User: The target is a crAss001_48 related protein from Serratia.

Target sequence: MTPLTPQEPYQLRVTDERNQLAEKLQNLKGFITGPAFKSLAQYDKTLLNLQAEVMSDYLAILNKRISRFS

Starting minibinder: SDPAALDEAASRAQELLRRAAEEGIPAEETLEEIAELLVDFFRSGKITRDEAVPIFRLAIHKLRRLAEENGTFTDEVARRFQEIKDEFYRAVQ

In silico complex, binder last:
Amino acid sequence: MTPLTPQEPYQLRVTDERNQLAEKLQNLKGFITGPAFKSLAQYDKTLLNLQAEVMSDYLAILNKRISRFS
Amino acid sequence: SDPAALDEAASRAQELLRRAAEEGIPAEETLEEIAELLVDFFRSGKITRDEAVPIFRLAIHKLRRLAEENGTFTDEVARRFQEIKDEFYRAVQ
């Protein structure tokens, strides 16, 4: 398997950002399904769920940008 | 603002989201009901704009996703969502 090499430094930064965001989102989703989340006040649950939605949208955008790299 | 009122507003919005998902209430009708609920809490001084906006934004994300999964997020529904968003932000400014 040949590694993908970004053609420009900014493309490497975008790819790194996407990978870091994906890991953080996975961890957040894990917390949201866990017992500590269930004990939170409802507004705190709202904020964490919204955070996950915003991170998911951002990740989708980064994936689209990466798909356009040559 | 009053923490109990904030949790009440969030809880009532969550119940409306549950009903949309389980009872098939149209997404744009549910979004409008949540917007009206939040505007009422805001105008009565029970919550601030900064507190209402996250509840409204979560509702938008969940209801759009629900309608997309059900195949009901048509151009007309999307336009209605935008109208409700514009009215909400104007009402809580």

Expert: All structures and binding effects discussed here are computed, and none is measured.

User: What does H61K do in the binder's third helix?

Expert: H61 rests against target E53 and hydrogen-bonds to target D57. With lysine, the modelled interface improves, and this mutant becomes the parent sequence. K61 still meets E53, adds packing against target L50 and forms a salt bridge with D57. A long, positively charged side chain probably suits this acidic patch better than histidine.

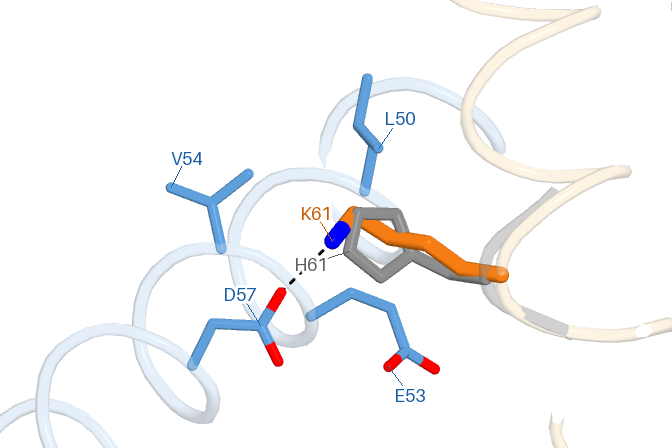
H61K is shown with the old side chain in gray, the new one in orange and target L50, E53, V54 and D57 in blue. Only one of the repeated predictions is pictured each time, with dashes for its possible hydrogen bonds; the description keeps to bonds found in a majority of the models.

User: What about L6M with D50V?

Expert: Binder L6, in helix 1, leans on target Y43, which binder D50 in helix 3 only grazes. Predicted binding is sharply reduced, so neither edit stays. The mutant has no reliable docked position, leaving no contacts to show which edit is responsible.

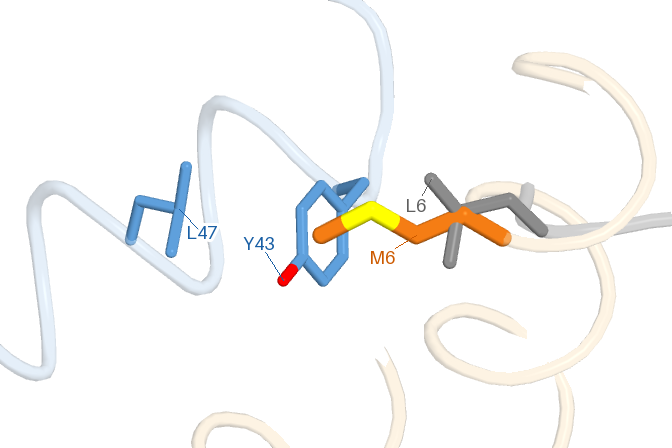
L6M is overlaid on the parent's pose beside target Y43 and L47.

User: How do A10L and Q14E fare together?

Expert: Both sit in helix 1, where A10 touches target Q42 and Y43, and Q14 touches Q42. The pair is strongly disfavored by the calculation and is dropped. No dependable binding mode emerges. Leucine may crowd a space sized for alanine, though the new charge at 14 could also matter.

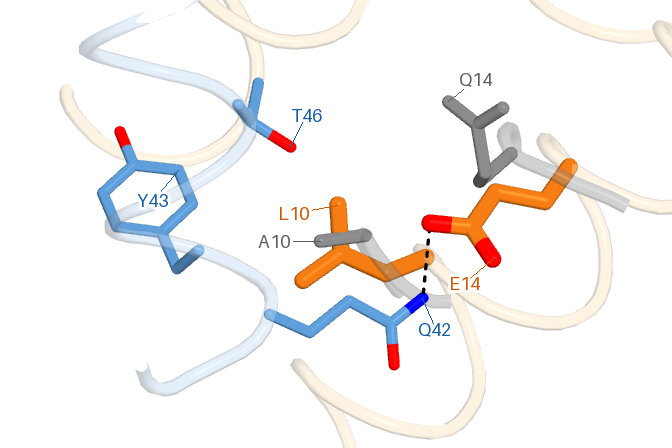
A10L and Q14E appear with target Q42, Y43 and T46.

User: And E51R, in helix 3?

Expert: E51 hydrogen-bonds through its backbone to target Y43. Predicted binding is essentially unchanged, and the parent sequence stays. R51 retains the bond, which needs no particular side chain, and also lies against Y43. Binder Q14 loses contact with target Q42, perhaps offsetting that gain.

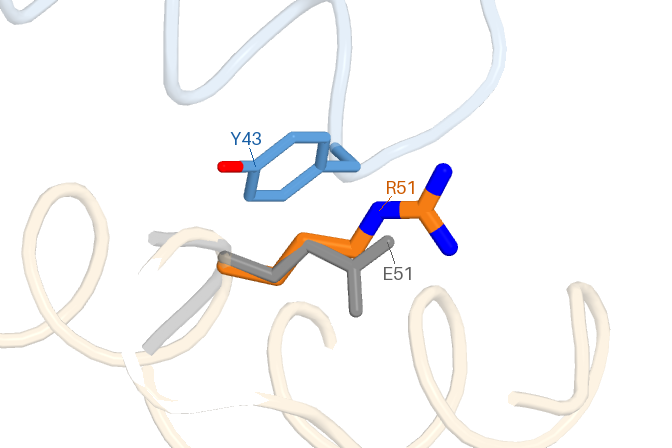
E51R is drawn next to target Y43.

User: What happens with A10T alone?

Expert: This replaces the methyl group nestled against target Q42 and Y43. The mutant scores far below the parent sequence, so A10 remains. The binder cannot be placed with confidence. Together with the leucine mutant, this suggests that position 10 has little room even for a modest branched side chain.

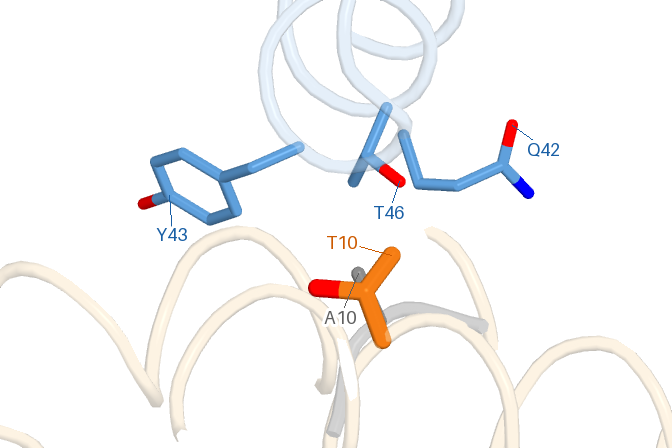
A10T is shown among target Q42, Y43 and T46.

User: What about R57Q plus K62Q?

Expert: In helix 3, binder R57 contacts target L50, while K62 has no lasting partner on the target. Predicted binding is improved, and both edits enter the parent sequence. Q57 preserves the L50 contact, and Q62 just brushes target N49 and E53. These contacts do little to explain the gain. Less positive charge crowded around binder K61 might help, but neither edit can be credited alone.

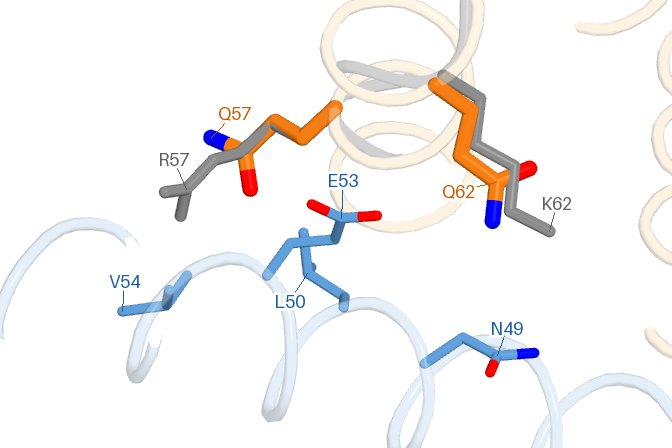
R57Q and K62Q appear with target N49, L50, E53 and V54.

User: How does E51Y with Q57F compare?

Expert: E51 has its backbone bond to target Y43, and binder Q57 lies against target L50. The modelled interface deteriorates, and the pair is set aside. Y51 keeps the bond and adds packing with Y43, while F57 meets L50, but binder K61 loses its own L50 contact. The phenyl ring may displace the lysine, although the tyrosine could share the blame.

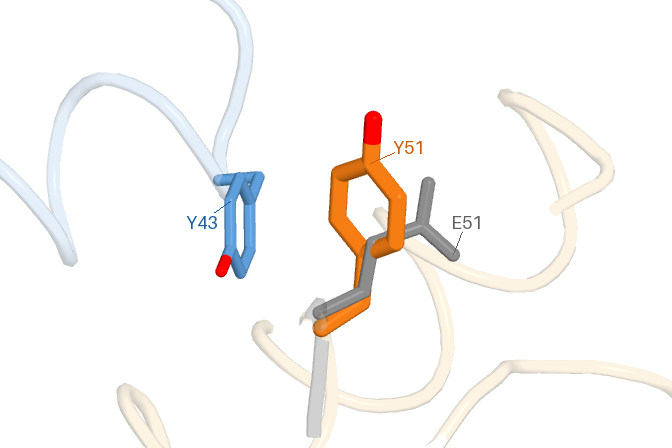
E51Y is seen beside target Y43.

User: What do D7E, S44A and E51R do together?

Expert: D7, in helix 1, hydrogen-bonds to the backbone of target Y43, and E51 bonds to that residue through its own backbone. S44, in helix 2, has no consistent target contact. This mutant is predicted to bind more tightly and becomes the parent sequence. E7 bonds to the backbones of target Q42 and Y43 and rests against A41 and Q42. R51 again adds Y43 packing, while A44 remains without a steady partner. Since E51R alone makes little difference in its earlier mutant, glutamate's extra reach is a plausible cause, though it is not isolated.

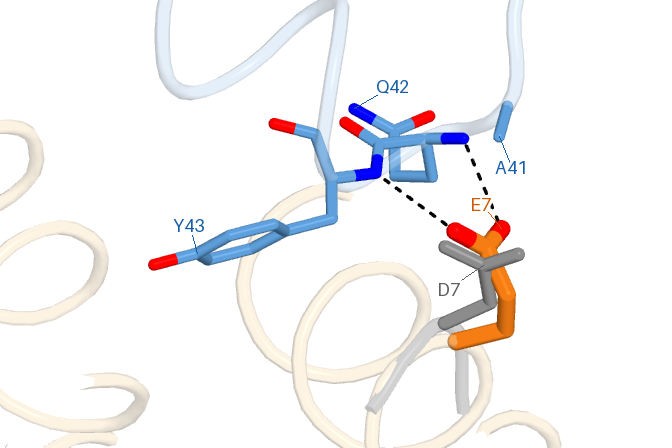
D7E is shown with target A41, Q42 and Y43.

User: And E7V with R65G?

Expert: E7 holds the target's A41 to Y43 stretch, and R65 in helix 3 forms a salt bridge with target E53. The calculation heavily disfavors the pair, and both edits are discarded. No trustworthy complex is predicted. Valine's side chain cannot hydrogen-bond, while glycine removes a charge and may loosen the helix, so either could be at fault.

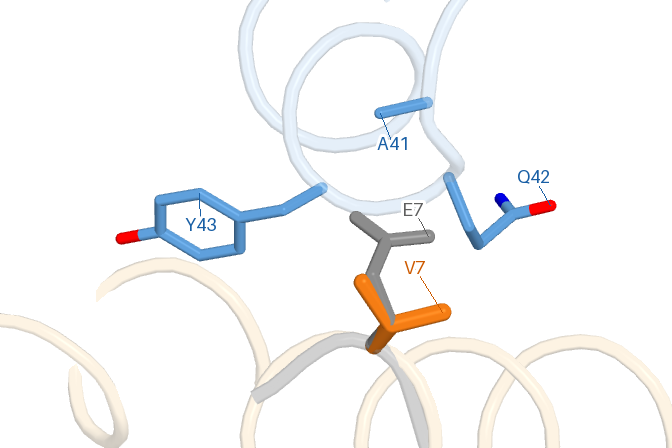
E7V is superimposed on the parent's pose near target A41, Q42 and Y43.

User: What comes of E7Y and L58H?

Expert: E7 bonds to the target backbone, and L58 in helix 3 sits against target T46, N49 and L50. Predicted binding is greatly reduced, leaving the parent sequence as it is. The docking is uncertain. Tyrosine may fit poorly in glutamate's place, and polar histidine may be a poor substitute for leucine's nonpolar packing.

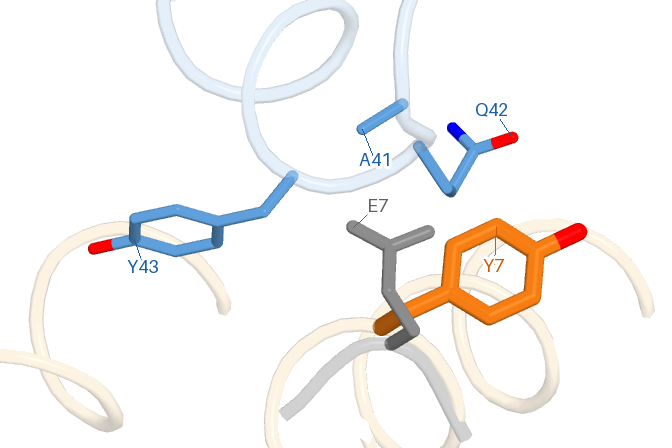
E7Y is laid over the parent's pose with target A41, Q42 and Y43.

User: What about E7R, D50E and K61E?

Expert: Binder E7 accepts hydrogen bonds from the target backbone, D50 skims target Y43, and K61 pairs with target D57 while touching L50 and E53. The mutant scores far below the parent sequence and is not kept. It settles into no convincing position. Either charge reversal could hurt: arginine cannot accept those bonds, and E61 would face the target's acidic E53 and D57.

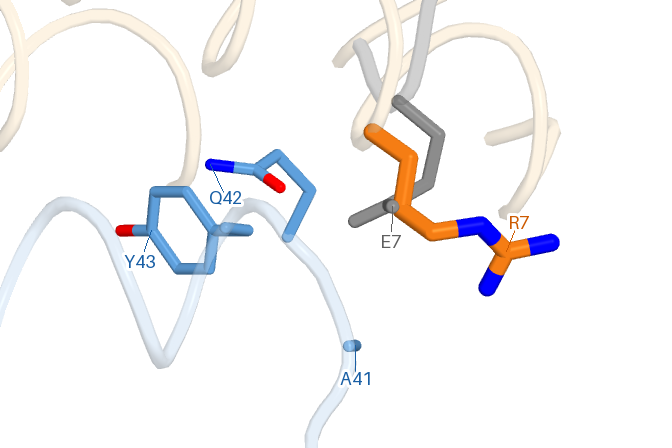
E7R is drawn with target A41, Q42 and Y43.

User: How does L6F do by itself?

Expert: L6 touches target Y43. With phenylalanine, the modelled interface deteriorates markedly, so leucine stays. F6 reaches target Q42, Y43 and T46, but binder E7 loses its packing against target A41 and its backbone bonds to Q42 and Y43. The ring seems to win broader contact by pushing its neighbor out of more valuable interactions.

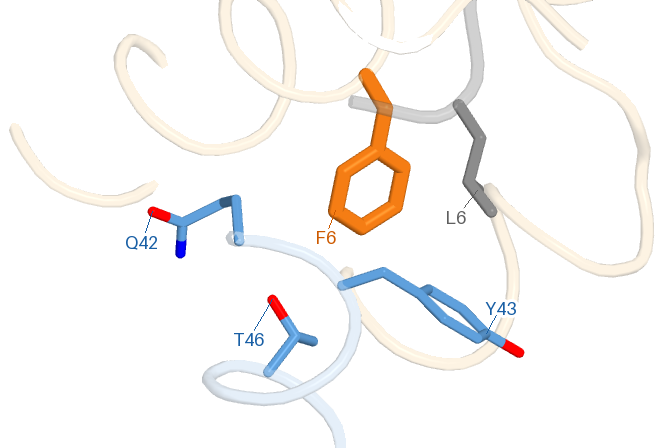
L6F appears beside target Q42, Y43 and T46.

User: And D50M with Q62R?

Expert: Both binder residues make only glancing contact, D50 with target Y43 and Q62 with target N49 and E53. The mutant is predicted to bind more weakly and is dropped. M50 still hardly meets Y43, whereas R62 packs against N49, hydrogen-bonds to it and forms a salt bridge with E53. These seemingly helpful contacts leave the decline unexplained.

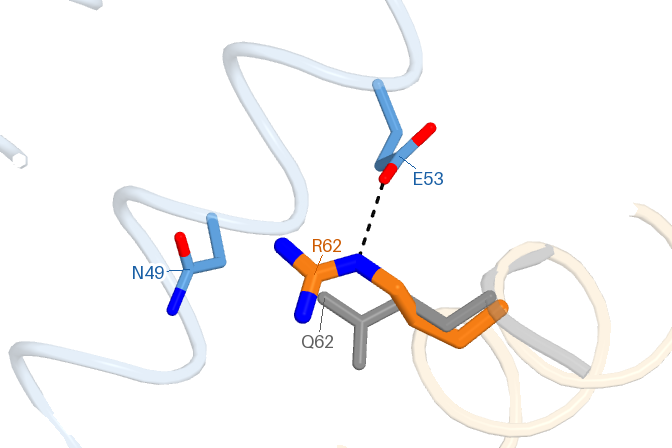
Q62R is shown with target N49 and E53.

User: What if E7Y is paired with Q62H?

Expert: E7 engages target A41, Q42 and Y43, while Q62 lies at the fringe of target N49 and E53. This combination is strongly disfavored by the calculation, and the parent sequence stands. No reliable arrangement is found. Both mutants containing Y7 behave this way, which points toward the loss of glutamate's bonds, though each carries another edit.

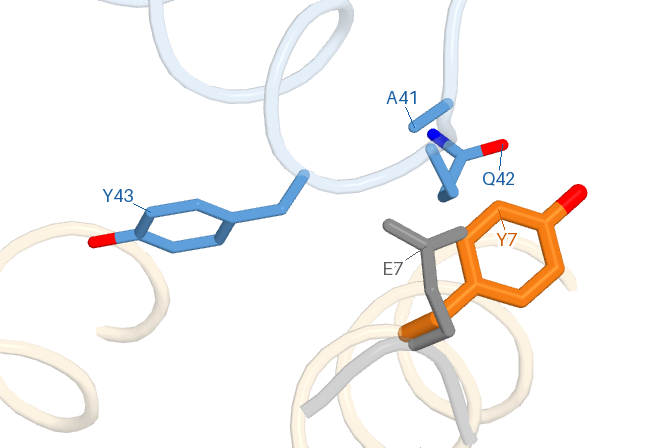
E7Y is placed on the parent's pose alongside target A41, Q42 and Y43.

User: What does P54L do?

Expert: P54, in helix 3, fits against target Y43 and L47. Leucine reduces predicted binding by a wide margin, so proline is retained. L54 touches target L47 and L50 but not Y43, and binder R51 loses its backbone bond to Y43. Proline's compact ring probably lets that tyrosine sit close to the binder backbone.

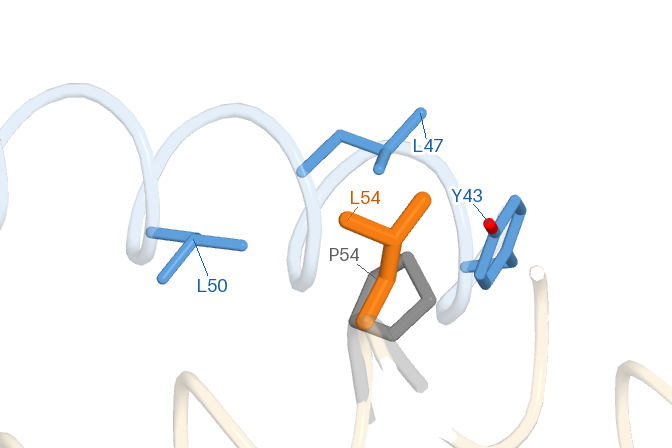
P54L is seen with target Y43, L47 and L50.

User: How about L6Y, Q57I and L58D?

Expert: Binder L6 contacts target Y43, Q57 contacts target L50, and L58 spans target T46, N49 and L50. The result scores far below the parent sequence, and none of the edits carries forward. Its placement is unresolved. Burying aspartate's charge where leucine packs is likely costly, but the edits cannot be separated here.

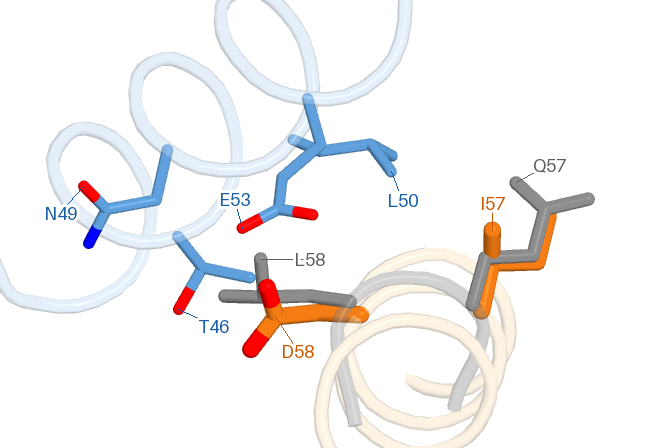
L58D and Q57I appear with target T46, N49, L50 and E53.

User: And L6Y on its own?

Expert: Only the leucine beside target Y43 changes. The mutant is predicted to bind much more weakly, and L6 stays. Y6 meets target Q42 and Y43 and hydrogen-bonds to T46, and binder K61 gains contact with target V54. Yet binder E7 loses its backbone bonds and its contact with target A41, just as with F6. An aromatic ring here apparently disrupts that grip.

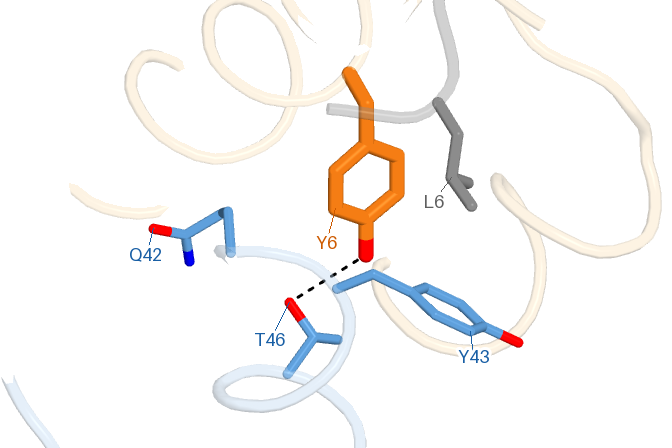
L6Y is drawn among target Q42, Y43 and T46.

User: What happens with E7D and K61T?

Expert: E7 bonds to the backbones of target Q42 and Y43, and K61 reaches target L50, E53 and D57. The modelled interface deteriorates severely, so both edits are rejected. D7 keeps only the bond to Y43, and T61 only the packing against E53, without the salt bridge. Both side chains seem too short, and threonine also lacks the charge, though their shares of the loss are unknown.

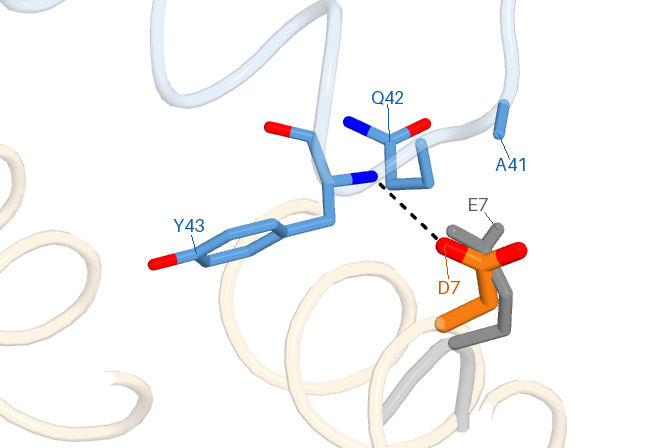
E7D is shown near target A41, Q42 and Y43.

User: Which design is best overall?

Expert: The one carrying D7E, S44A, E51R, R57Q, H61K and K62Q scores far above the starting design, and its interface is predicted with confidence.

Its sequence is: SDPAALEEAASRAQELLRRAAEEGIPAEETLEEIAELLVDFFRAGKITRDRAVPIFQLAIKQLRRLAEENGTFTDEVARRFQEIKDEFYRAVQ

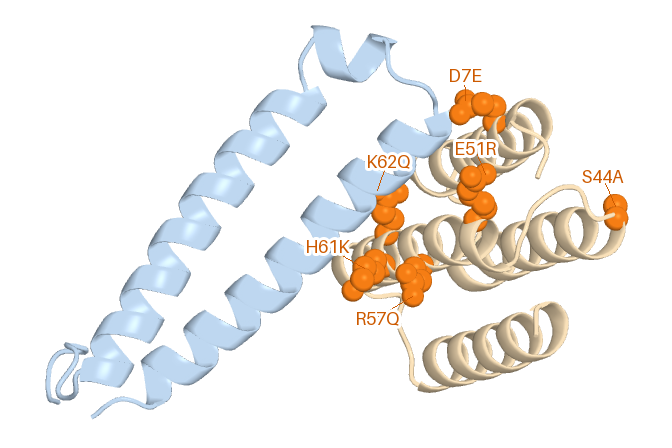
The whole final complex shows the target in pale blue, the binder in pale orange and side chains that differ from the start as orange spheres.

User: What does this target want from a binder?

Expert: The predictions favor a close fit around target Y43, supplied by binder L6, A10, P54 and I55, with a backbone bond from position 51, where glutamate and arginine both serve. They prefer leucine at 6, a tiny side chain at 10 and compact proline at 54. The favored design also has glutamate at 7, long enough to bond to the backbones of target Q42 and Y43.

Along the target helix, it places nonpolar L58 against target T46, N49 and L50, with binder Q57 also meeting L50. Long, positive side chains at 61 and 65 pair with target D57 and E53, respectively.

The calculation disfavors aromatic rings at 6, threonine at 10 and leucine at 54. Less certainly, because the evidence comes from combined edits, it disfavors replacing E7, making 58 polar or removing the positive charge at 61 or 65. Added contacts do not ensure better predicted binding, especially when they cost the hydrogen bonds around target Y43.